# Swapping nanobody side chains against SixA

The binder covers a mostly helical face of SixA, a phosphohistidine phosphatase from Actinomyces graevenitzii. Charged and polar side chains mingle here with hydrophobic ones, and strands border the helices.

Target sequence: MAKRLILVRHAKAEYGAIQDAERSLTKTGQRQALQLGLELAQRLDRLDLMIISPAKRAQQTAEPLIGSLLPRSYCQEDAIYSGGPQQWLDLIHLIDESVTSVMIVGHEPTVSALAYGLDGESALARQISFGVSTATAVILEVVGSWKELASGGAIVTDVVSRGASDMWI

Starting nanobody: EVQLQASGGGLVQPGGSLRLSCAASGITVSDSTMSWYRQAPGKQREVVATIYDDEFAVYQDSVEGRFTISRDMAKNTVYLQMNSLKPEDTAVYFCNAFEQGPSIKFYWGQGTQVTVSS

The two are predicted to dock like this:
């Protein structure tokens, strides 16, 4: 059975919290996250594992996704907040091979960097190479095992977004 | 122990109204994200409405303008006022609580049946 990896950038968050990890979703972000969950439920018939950044904005984004997608399990991992593409990949390499669908709820620039690094340069991967907006899910089909996933080992098959625009610069 | 007890379902004609209640114990509804979900036969469970700790509420498009989520802090209860009911609103309705933190927690109540039929 083909494996699926879904990389999600959290929804729109407020600026200016004293601690970055405590930044909350805006009201727009809360609506985006709810709508993203509803849309993904039409695209995904199974979600085995959700790995969530401990940042408040990521937990708040995950809330409607968990409710809509009913993952068989979910957990929080500090590396999703503090790490980059390699640290996320290290977590993926530890996933039990019986798991066939994994979602990571995290942050830019790692969502787009990891997606682009794993794809063999599909048209969709090129579309997202400079980044994705908030409340965006990048859906990848994984070729082979979680443990051996590396550069060129996946294909971006869909990009689902409820965000309008983002400030990349 | 967290318990969510949903009630207020029933049979109603199209255009009618119902008010669902979700009484909570073991959790404070004003400090949590509270939601109503529904599941029609043969369909996936879907979010209907969510109310956040700052009283902001979000609705799915198909119910916005017809349904209102609210809470009563004195009774530790969340409500779903459903007006202008349609046959497509027929489903089992579930109350949900979400707690963020070092370990994310989701709590589900038992469902209450809403049937909209002429």
């Amino acid at each position: 059975m083909a494996k699926r990896l879904i990389l999600v950038r959290h929804a729109k968050a407020e600026y200016g919290a004293i601690q970055d990890a405590e930044r909350s979703l805006t009201k727009t972000g809360q609506r985006q996250a709810l709508q993203l969950g509803l849309e993904l439920a039409q695209r995904l018939d199974r979600l085995d594992l959700m790995i969530i950044s401990p940042a408040k904005r990521a937990q708040q984004t995950a809330e409607p996704l968990i409710g809509s997608l009913l993952p068989r399990s979910y957990c929080q991992e500090d590396a999703i907040y503090s790490g980059g593409p390699q640290q996320w990949l290290d977590l993926i390499h530890l996933i039990d091979e019986s798991v066939t669908s994994v979602m990571i709820v995290g942050h830019e620039p790692t969502v787009s960097a990891l997606a682009y690094g794993l794809d063999g340069e599909s048209a969709l991967a090129r579309q997202i190479s400079f980044g994705v907006s908030t409340a965006t899910a990048v859906i990848l089909e994984v070729v082979g095992s979680w443990k051996e996933l590396a550069s060129g080992g996946a294909i971006v098959t869909d990009v689902v977004s409820r965000g309008a625009s983002d400030m990349w610069i | 122990e967290v318990q969510l007890q949903a009630s207020g379902g029933g049979l109603v004609q199209p255009g009618g109204s119902l008010r669902l209640s979700c009484a909570a114990s073991g959790i404070t509804v004003s400090d949590s994200t509270m939601s109503w979900y529904r599941q029609a036969p043969g369909k996936q469970r879907e979010v209907v409405a969510t109310i956040y700790d700052d009283e902001f509420a979000v609705y799915q498009d198909s119910v916005e303008g017809r349904f209102t989520i609210s809470r009563d802090m004195a009774k530790n209860t969340v409500y779903l006022q459903m007006n202008s009911l349609k046959p497509e609103d027929t489903a089992v309705y579930f109350c949900n609580a979400f707690e963020q933190g070092p370990s994310i927690k989701f709590y589900w109540g038992q469902g209450t049946q809403v049937t909209v039929s002429s």

Numbering is sequential along each chain, and every swap is in the nanobody. All structures and binding changes come from computer predictions, with nothing measured at the bench.

## Step 1

According to the prediction, swapping threonine 33 to lysine, serine 35 to alanine and aspartate 54 to glutamate makes binding far worse than in the starting design, which remains the running best. Lys33 lies against target Glu63, as threonine did, but forms no salt bridge despite the opposite charges. The other swapped positions lose faint contacts, and the binder's CDR3 loop loses its touch on target Lys56 and its backbone hydrogen bonds to Gln76.

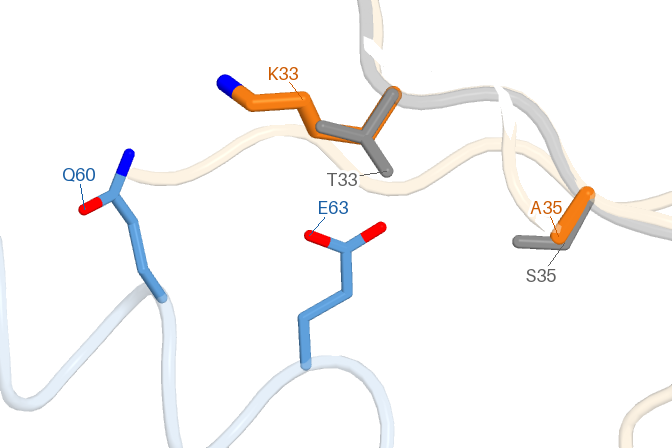
Threonine 33 to lysine and serine 35 to alanine near target Gln60 and Glu63, with old side chains gray, new ones orange and target residues blue. These views use one predicted model apiece and draw its polar contacts as dashes; the text counts only contacts that most of the models share.

## Step 2

Next to the running best, a variant taking tyrosine 52 to tryptophan, glycine 101 to glutamate and proline 102 to isoleucine is predicted to bind far worse. It cannot be placed reliably. Originally, Tyr52 in CDR2 rests against target Gln30, while the Gly101 backbone hydrogen-bonds to target Gln59 and Gln76, and that of Pro102 to Gln76. Replacing glycine and proline may reshape CDR3.

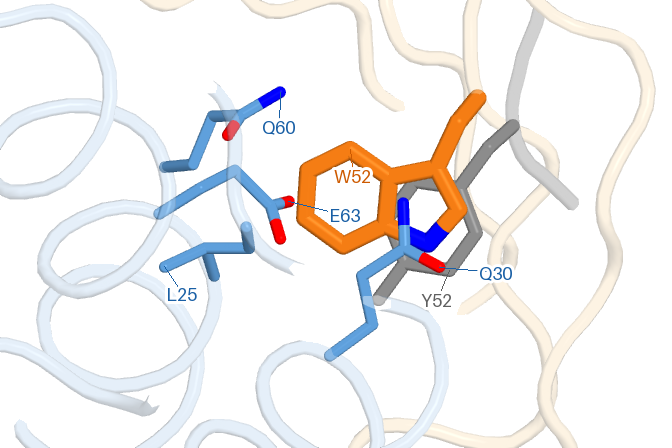
Tyrosine 52 to tryptophan, with target Leu25, Gln30, Gln60 and Glu63.

## Step 3

With threonine 33 to isoleucine and tyrosine 52 to glutamate, the modelled complex seems far more loosely bound. Its arrangement is too uncertain to read. Isoleucine removes a hydroxyl beside target Glu63 in CDR1, and glutamate replaces the ring against target Gln30 with a charge. Either could be responsible.

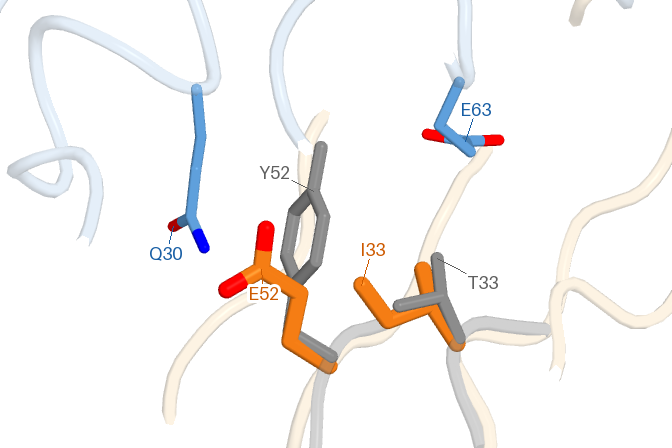
Tyrosine 52 to glutamate and threonine 33 to isoleucine, laid onto the earlier pose beside target Gln30 and Glu63.

## Step 4

The prediction has the variant with phenylalanine 56 to isoleucine and tyrosine 59 to glutamate binding far worse than the running best. No dependable complex emerges. In CDR2, Phe56 had covered target Lys27 and Gln30, while Tyr59 only grazed Leu34. A branched hydrocarbon may fit those long polar side chains less well than a flat ring, though the added charge could also matter.

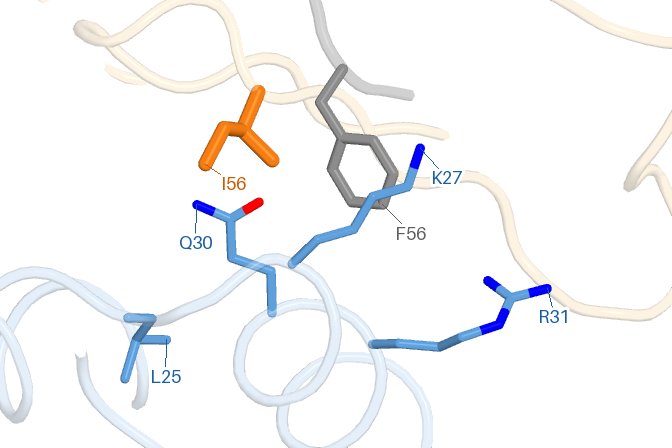
Phenylalanine 56 to isoleucine, with target Leu25, Lys27, Gln30 and Arg31.

## Step 5

Compared with the running best, the variant carrying threonine 33 to serine and glutamine 100 to threonine is expected to bind better. Ser33 hydrogen-bonds to target Glu63, where threonine merely touched it, perhaps because the hydroxyl turns more freely without a neighboring methyl. Thr100 keeps glutamine's contacts with target Lys56 and Gln59, and the binder's Ile104 gains a backbone hydrogen bond to Gln76. The swaps share the credit, and both enter the running best.

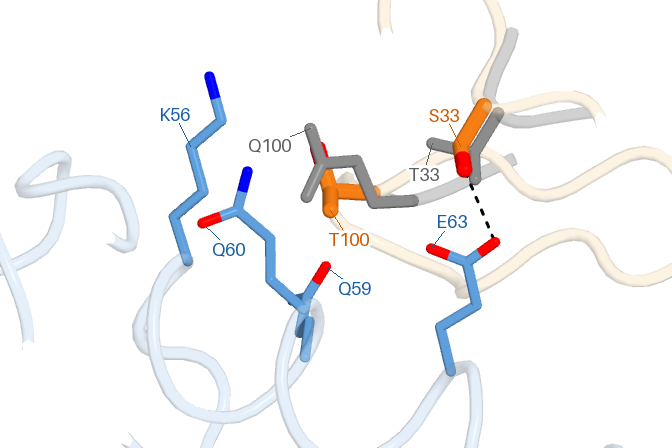
Glutamine 100 to threonine and threonine 33 to serine, with target Lys56, Gln59, Gln60 and Glu63.

## Step 6

With tyrosine 52 to asparagine, phenylalanine 98 to asparagine and glycine 101 to threonine, the predicted complex seems far looser. Its geometry is unreliable. The swaps remove the ring against target Gln30 and the CDR3 ring against Gln59 and Glu63. They also put a branched residue where the glycine backbone bonds to target Gln59, possibly straining the loop.

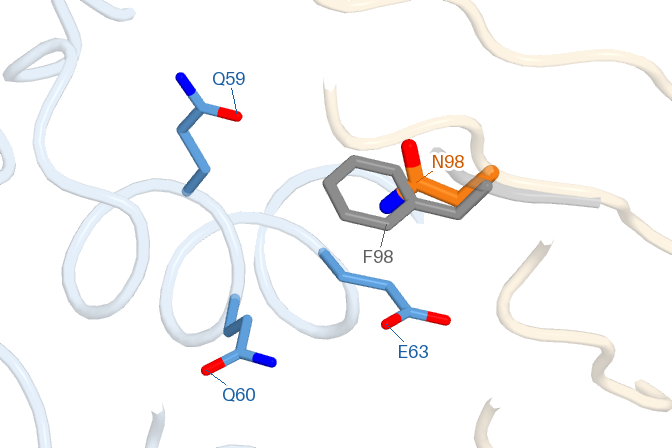
Phenylalanine 98 to asparagine, laid onto the earlier pose beside target Gln59, Gln60 and Glu63.

## Step 7

According to the prediction, threonine 100 to valine with phenylalanine 106 to arginine binds far worse than the running best. Valine resembles threonine but lacks its hydroxyl, and it keeps target Gln59 while losing Lys56. Phe106 had spanned target Glu63, Ile66 and Gly67, whereas arginine reaches only Ile66. The binder's Phe98 shifts from Gln59 to Ile66, and its framework Trp108 leaves Gly67 and Leu70, suggesting a wider disturbance.

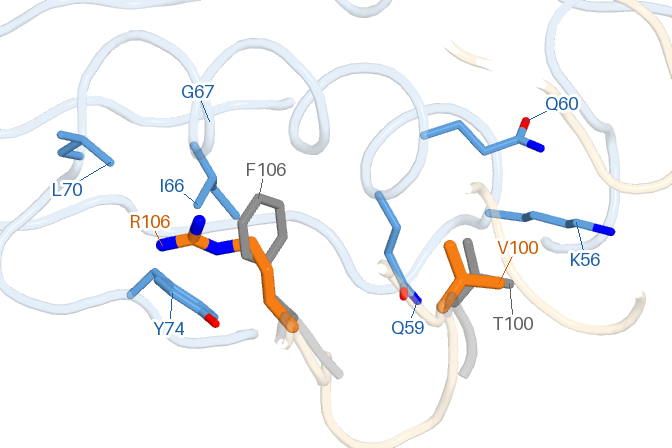
Phenylalanine 106 to arginine and threonine 100 to valine, with target residues including Lys56, Gln59, Ile66 and Gly67.

## Step 8

Next to the running best, the variant with tyrosine 52 to glycine and proline 102 to tryptophan is predicted to bind about equally well, and is not kept. Gly52 gives up target Gln30, but the binder's Asp54 now hydrogen-bonds to it, perhaps compensating amid other gains and losses. Trp102 retains proline's backbone bond to target Gln76, an interaction that needs no particular side chain.

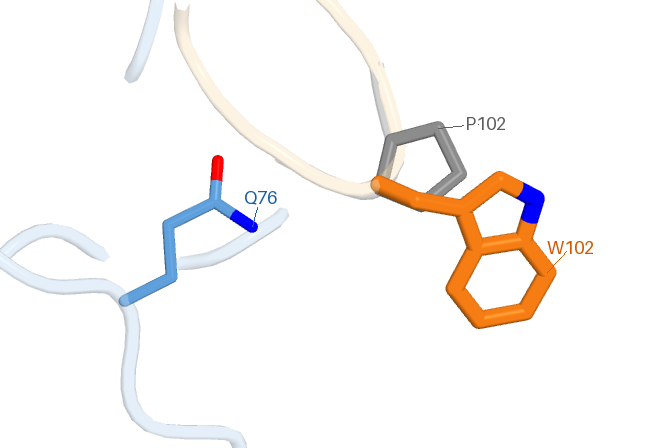
Proline 102 to tryptophan beside target Gln76.

## Step 9

With threonine 100 to glutamine and isoleucine 104 to phenylalanine, the computed complex seems far more loosely bound. The restored glutamine only brushes target Lys56, Gln59 and Gln60. Phe104 meets the same target residues as isoleucine (Ile52, Gln59, Tyr74 and Gln76) but loses the backbone bond to Gln76, and the binder's Phe106 leaves Gly67. The larger residues may hold CDR3 away from the strands.

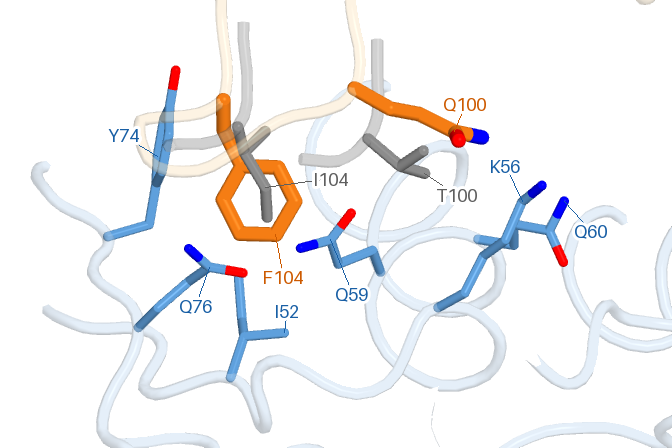
Isoleucine 104 to phenylalanine and threonine 100 to glutamine, with target residues including Ile52, Lys56, Tyr74 and Gln76.

## Step 10

The prediction has the variant with glutamate 99 to glutamine, serine 103 to arginine and phenylalanine 106 to asparagine binding better than the running best. The contacts do not explain this. Position 99 still has no lasting partner, and 103 still only skims target Gln76. Asn106 trades the ring's contacts for a light touch on target Ile66 and Tyr74, and the binder's Ile104 loses Ile52. CDR3 does become more positive, which might help near target Glu63. All three swaps are carried forward.

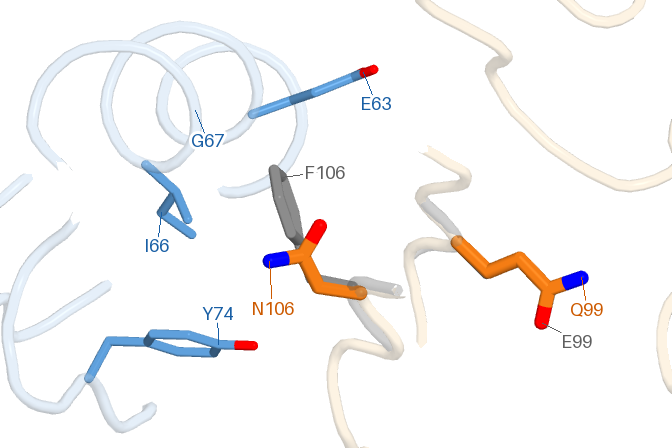
Phenylalanine 106 to asparagine and glutamate 99 to glutamine, with target Glu63, Ile66, Gly67 and Tyr74.

## Step 11

Against the running best, a variant taking tyrosine 52 to isoleucine, phenylalanine 98 to isoleucine and glycine 101 to arginine is expected to bind far worse. It finds no credible placement. The rings against target Gln30 and Glu63 are gone, and a long side chain replaces the glycine that bonds to Gln59 and Gln76. Crowding there is plausible but unproven.

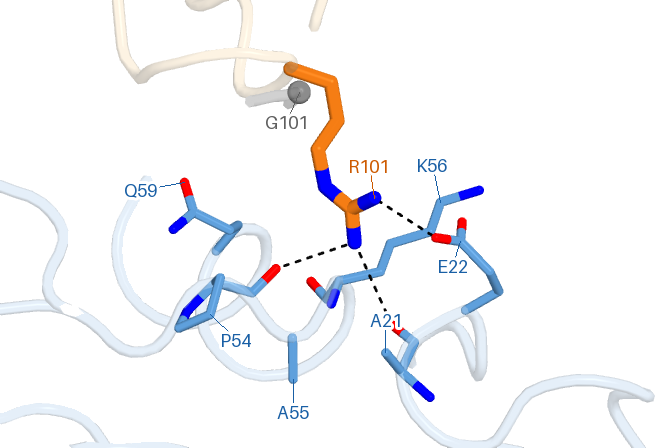
Glycine 101 to arginine, with target residues including Glu22, Pro54, Lys56 and Gln59.

## Step 12

With aspartate 54 to asparagine and phenylalanine 56 to asparagine, the modelled complex seems about as tightly bound, so the running best stands. Position 54 moves its faint contact from target Lys27 to Gln30. Asn56 loses the ring's contact with target Arg31, but keeps Lys27 and hydrogen-bonds to Gln30, while the binder's Tyr59 backbone bonds to Arg31. Polar bonds apparently can stand in for the ring.

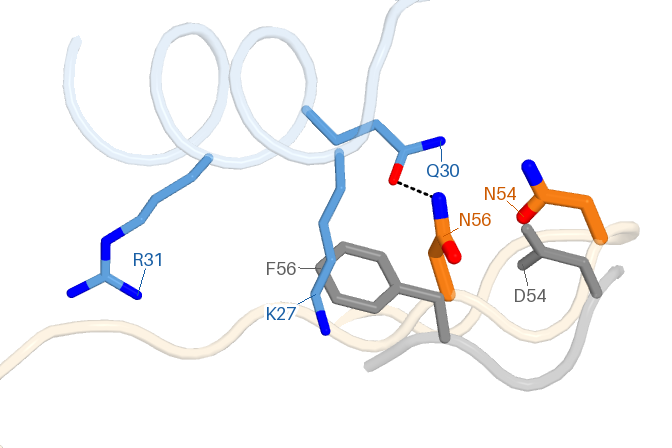
Phenylalanine 56 to asparagine and aspartate 54 to asparagine, with target Lys27, Gln30 and Arg31.

## Step 13

According to the prediction, the variant with serine 32 to alanine, threonine 100 to aspartate and isoleucine 104 to leucine binds far worse than the running best. Position 32 has no stable contact either way. Asp100 stays against target Lys56 and Gln59 without forming a salt bridge. Leu104 keeps target Gln59, Tyr74 and Gln76 but, like phenylalanine, loses the backbone bond to Gln76. A new salt bridge from binder Glu64 to target Arg31 evidently does not compensate.

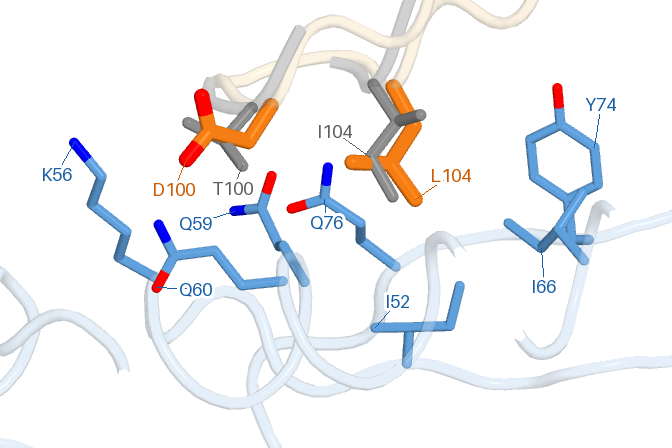
Isoleucine 104 to leucine and threonine 100 to aspartate, with target residues including Lys56, Gln59, Tyr74 and Gln76.

## Step 14

Next to the running best, tyrosine 52 to proline with threonine 100 to serine gives about equal predicted binding, and is not adopted. Proline still touches target Gln30, while serine keeps Gln59 and loses Lys56. Among other shifts, the binder's Ser35 gains a hydrogen bond to target Glu63. Valine also lost Lys56 but fared much worse, so the hydroxyl may matter, although the accompanying swaps differ.

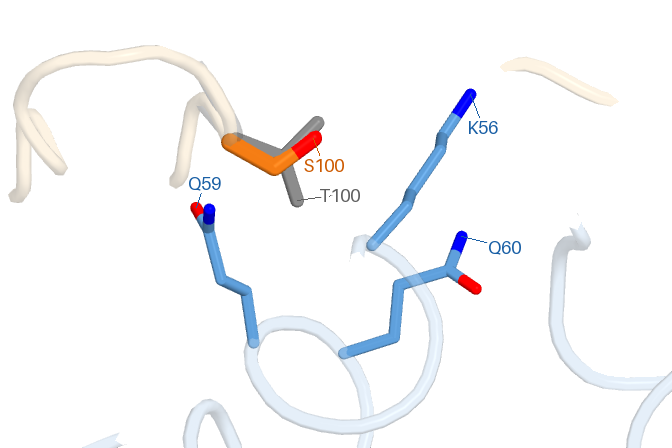
Threonine 100 to serine, with target Lys56, Gln59 and Gln60.

## Step 15

With serine 33 to valine and proline 102 to leucine, the predicted complex seems more loosely bound. Valine touches target Glu63 but cannot hydrogen-bond to its carboxylate, a likely cost. Leu102 makes a backbone bond to target Gln76, which proline was only grazing, while the binder's Gly101 loses its own. Framework Gln44 also loses its bond to the backbone of target Leu44.

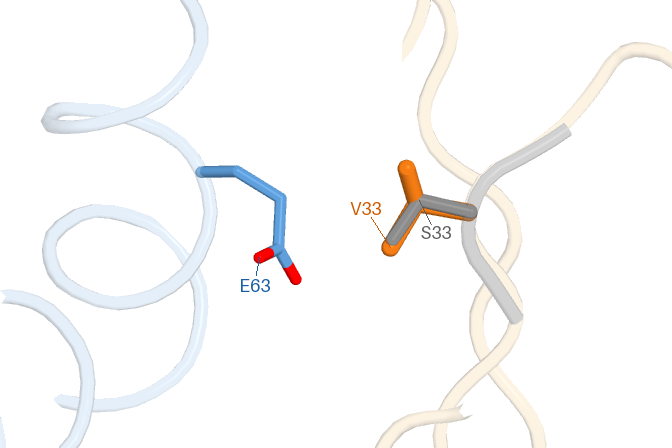
Serine 33 to valine beside target Glu63.

## Step 16

The prediction has the variant with phenylalanine 56 to leucine, phenylalanine 98 to valine and glycine 101 to serine binding far worse than the running best. No trustworthy arrangement results. Leucine offers target Lys27, Gln30 and Arg31 neither a ring nor a polar group, valine shrinks the residue against Glu63, and serine may hinder the backbone's approach to Gln59 and Gln76. Their effects cannot be separated.

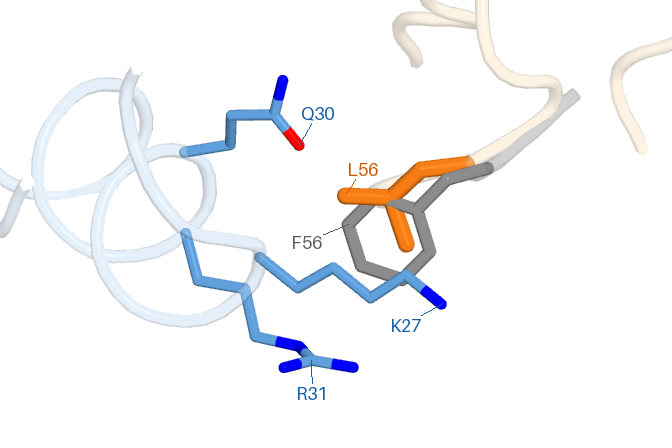
Phenylalanine 56 to leucine, laid onto the earlier pose beside target Lys27, Gln30 and Arg31.

## The resulting design

The best design overall comes from step 10 and carries Ser33, Gln99, Thr100, Arg103 and Asn106. Its interface is confidently modelled, and it is predicted to bind far better than the start.

Final nanobody: EVQLQASGGGLVQPGGSLRLSCAASGITVSDSSMSWYRQAPGKQREVVATIYDDEFAVYQDSVEGRFTISRDMAKNTVYLQMNSLKPEDTAVYFCNAFQTGPRIKNYWGQGTQVTVSS

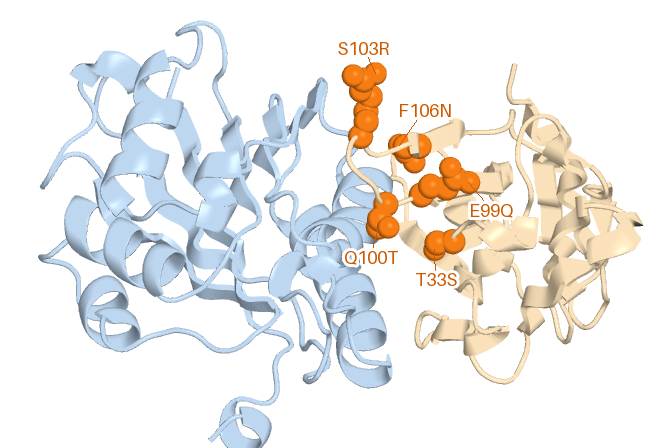
The whole final complex, with the target pale blue, the binder pale orange and side chains that differ from the start as orange spheres.

## What this surface asks of a binder

The predictions favor small hydroxyl side chains at two binder positions: serine at 33, bonding to target Glu63, and threonine or serine at 100, beside Gln59. Variants with lysine, isoleucine or valine at 33, or valine or aspartate at 100, all fare worse. Since swaps always come in groups, these preferences are inferences.

In CDR3, the predictions favor keeping Gly101 and Ile104, whose backbones bond to target Gln76, and Phe98 against Glu63. Every variant replacing any of them fares far worse, though Phe98 never changes without Gly101. Position 106 needs no ring, as asparagine suits the best design while the arginine variant does poorly.

Around target Lys27, Gln30 and Arg31, binder position 56 appears to accept phenylalanine or asparagine, with leucine and isoleucine best avoided. Position 52 tolerates glycine or proline as well as tyrosine. Hydrophobic contacts complete the modelled interface, with binder Val47 and Val58 on target Leu34, Tyr37 on Gly67, and Trp108 on Gly67 and Leu70. Overall, the predictions favor a close CDR3 backbone fit and well-placed hydrogen bonds over added bulk or simply setting opposite charges side by side.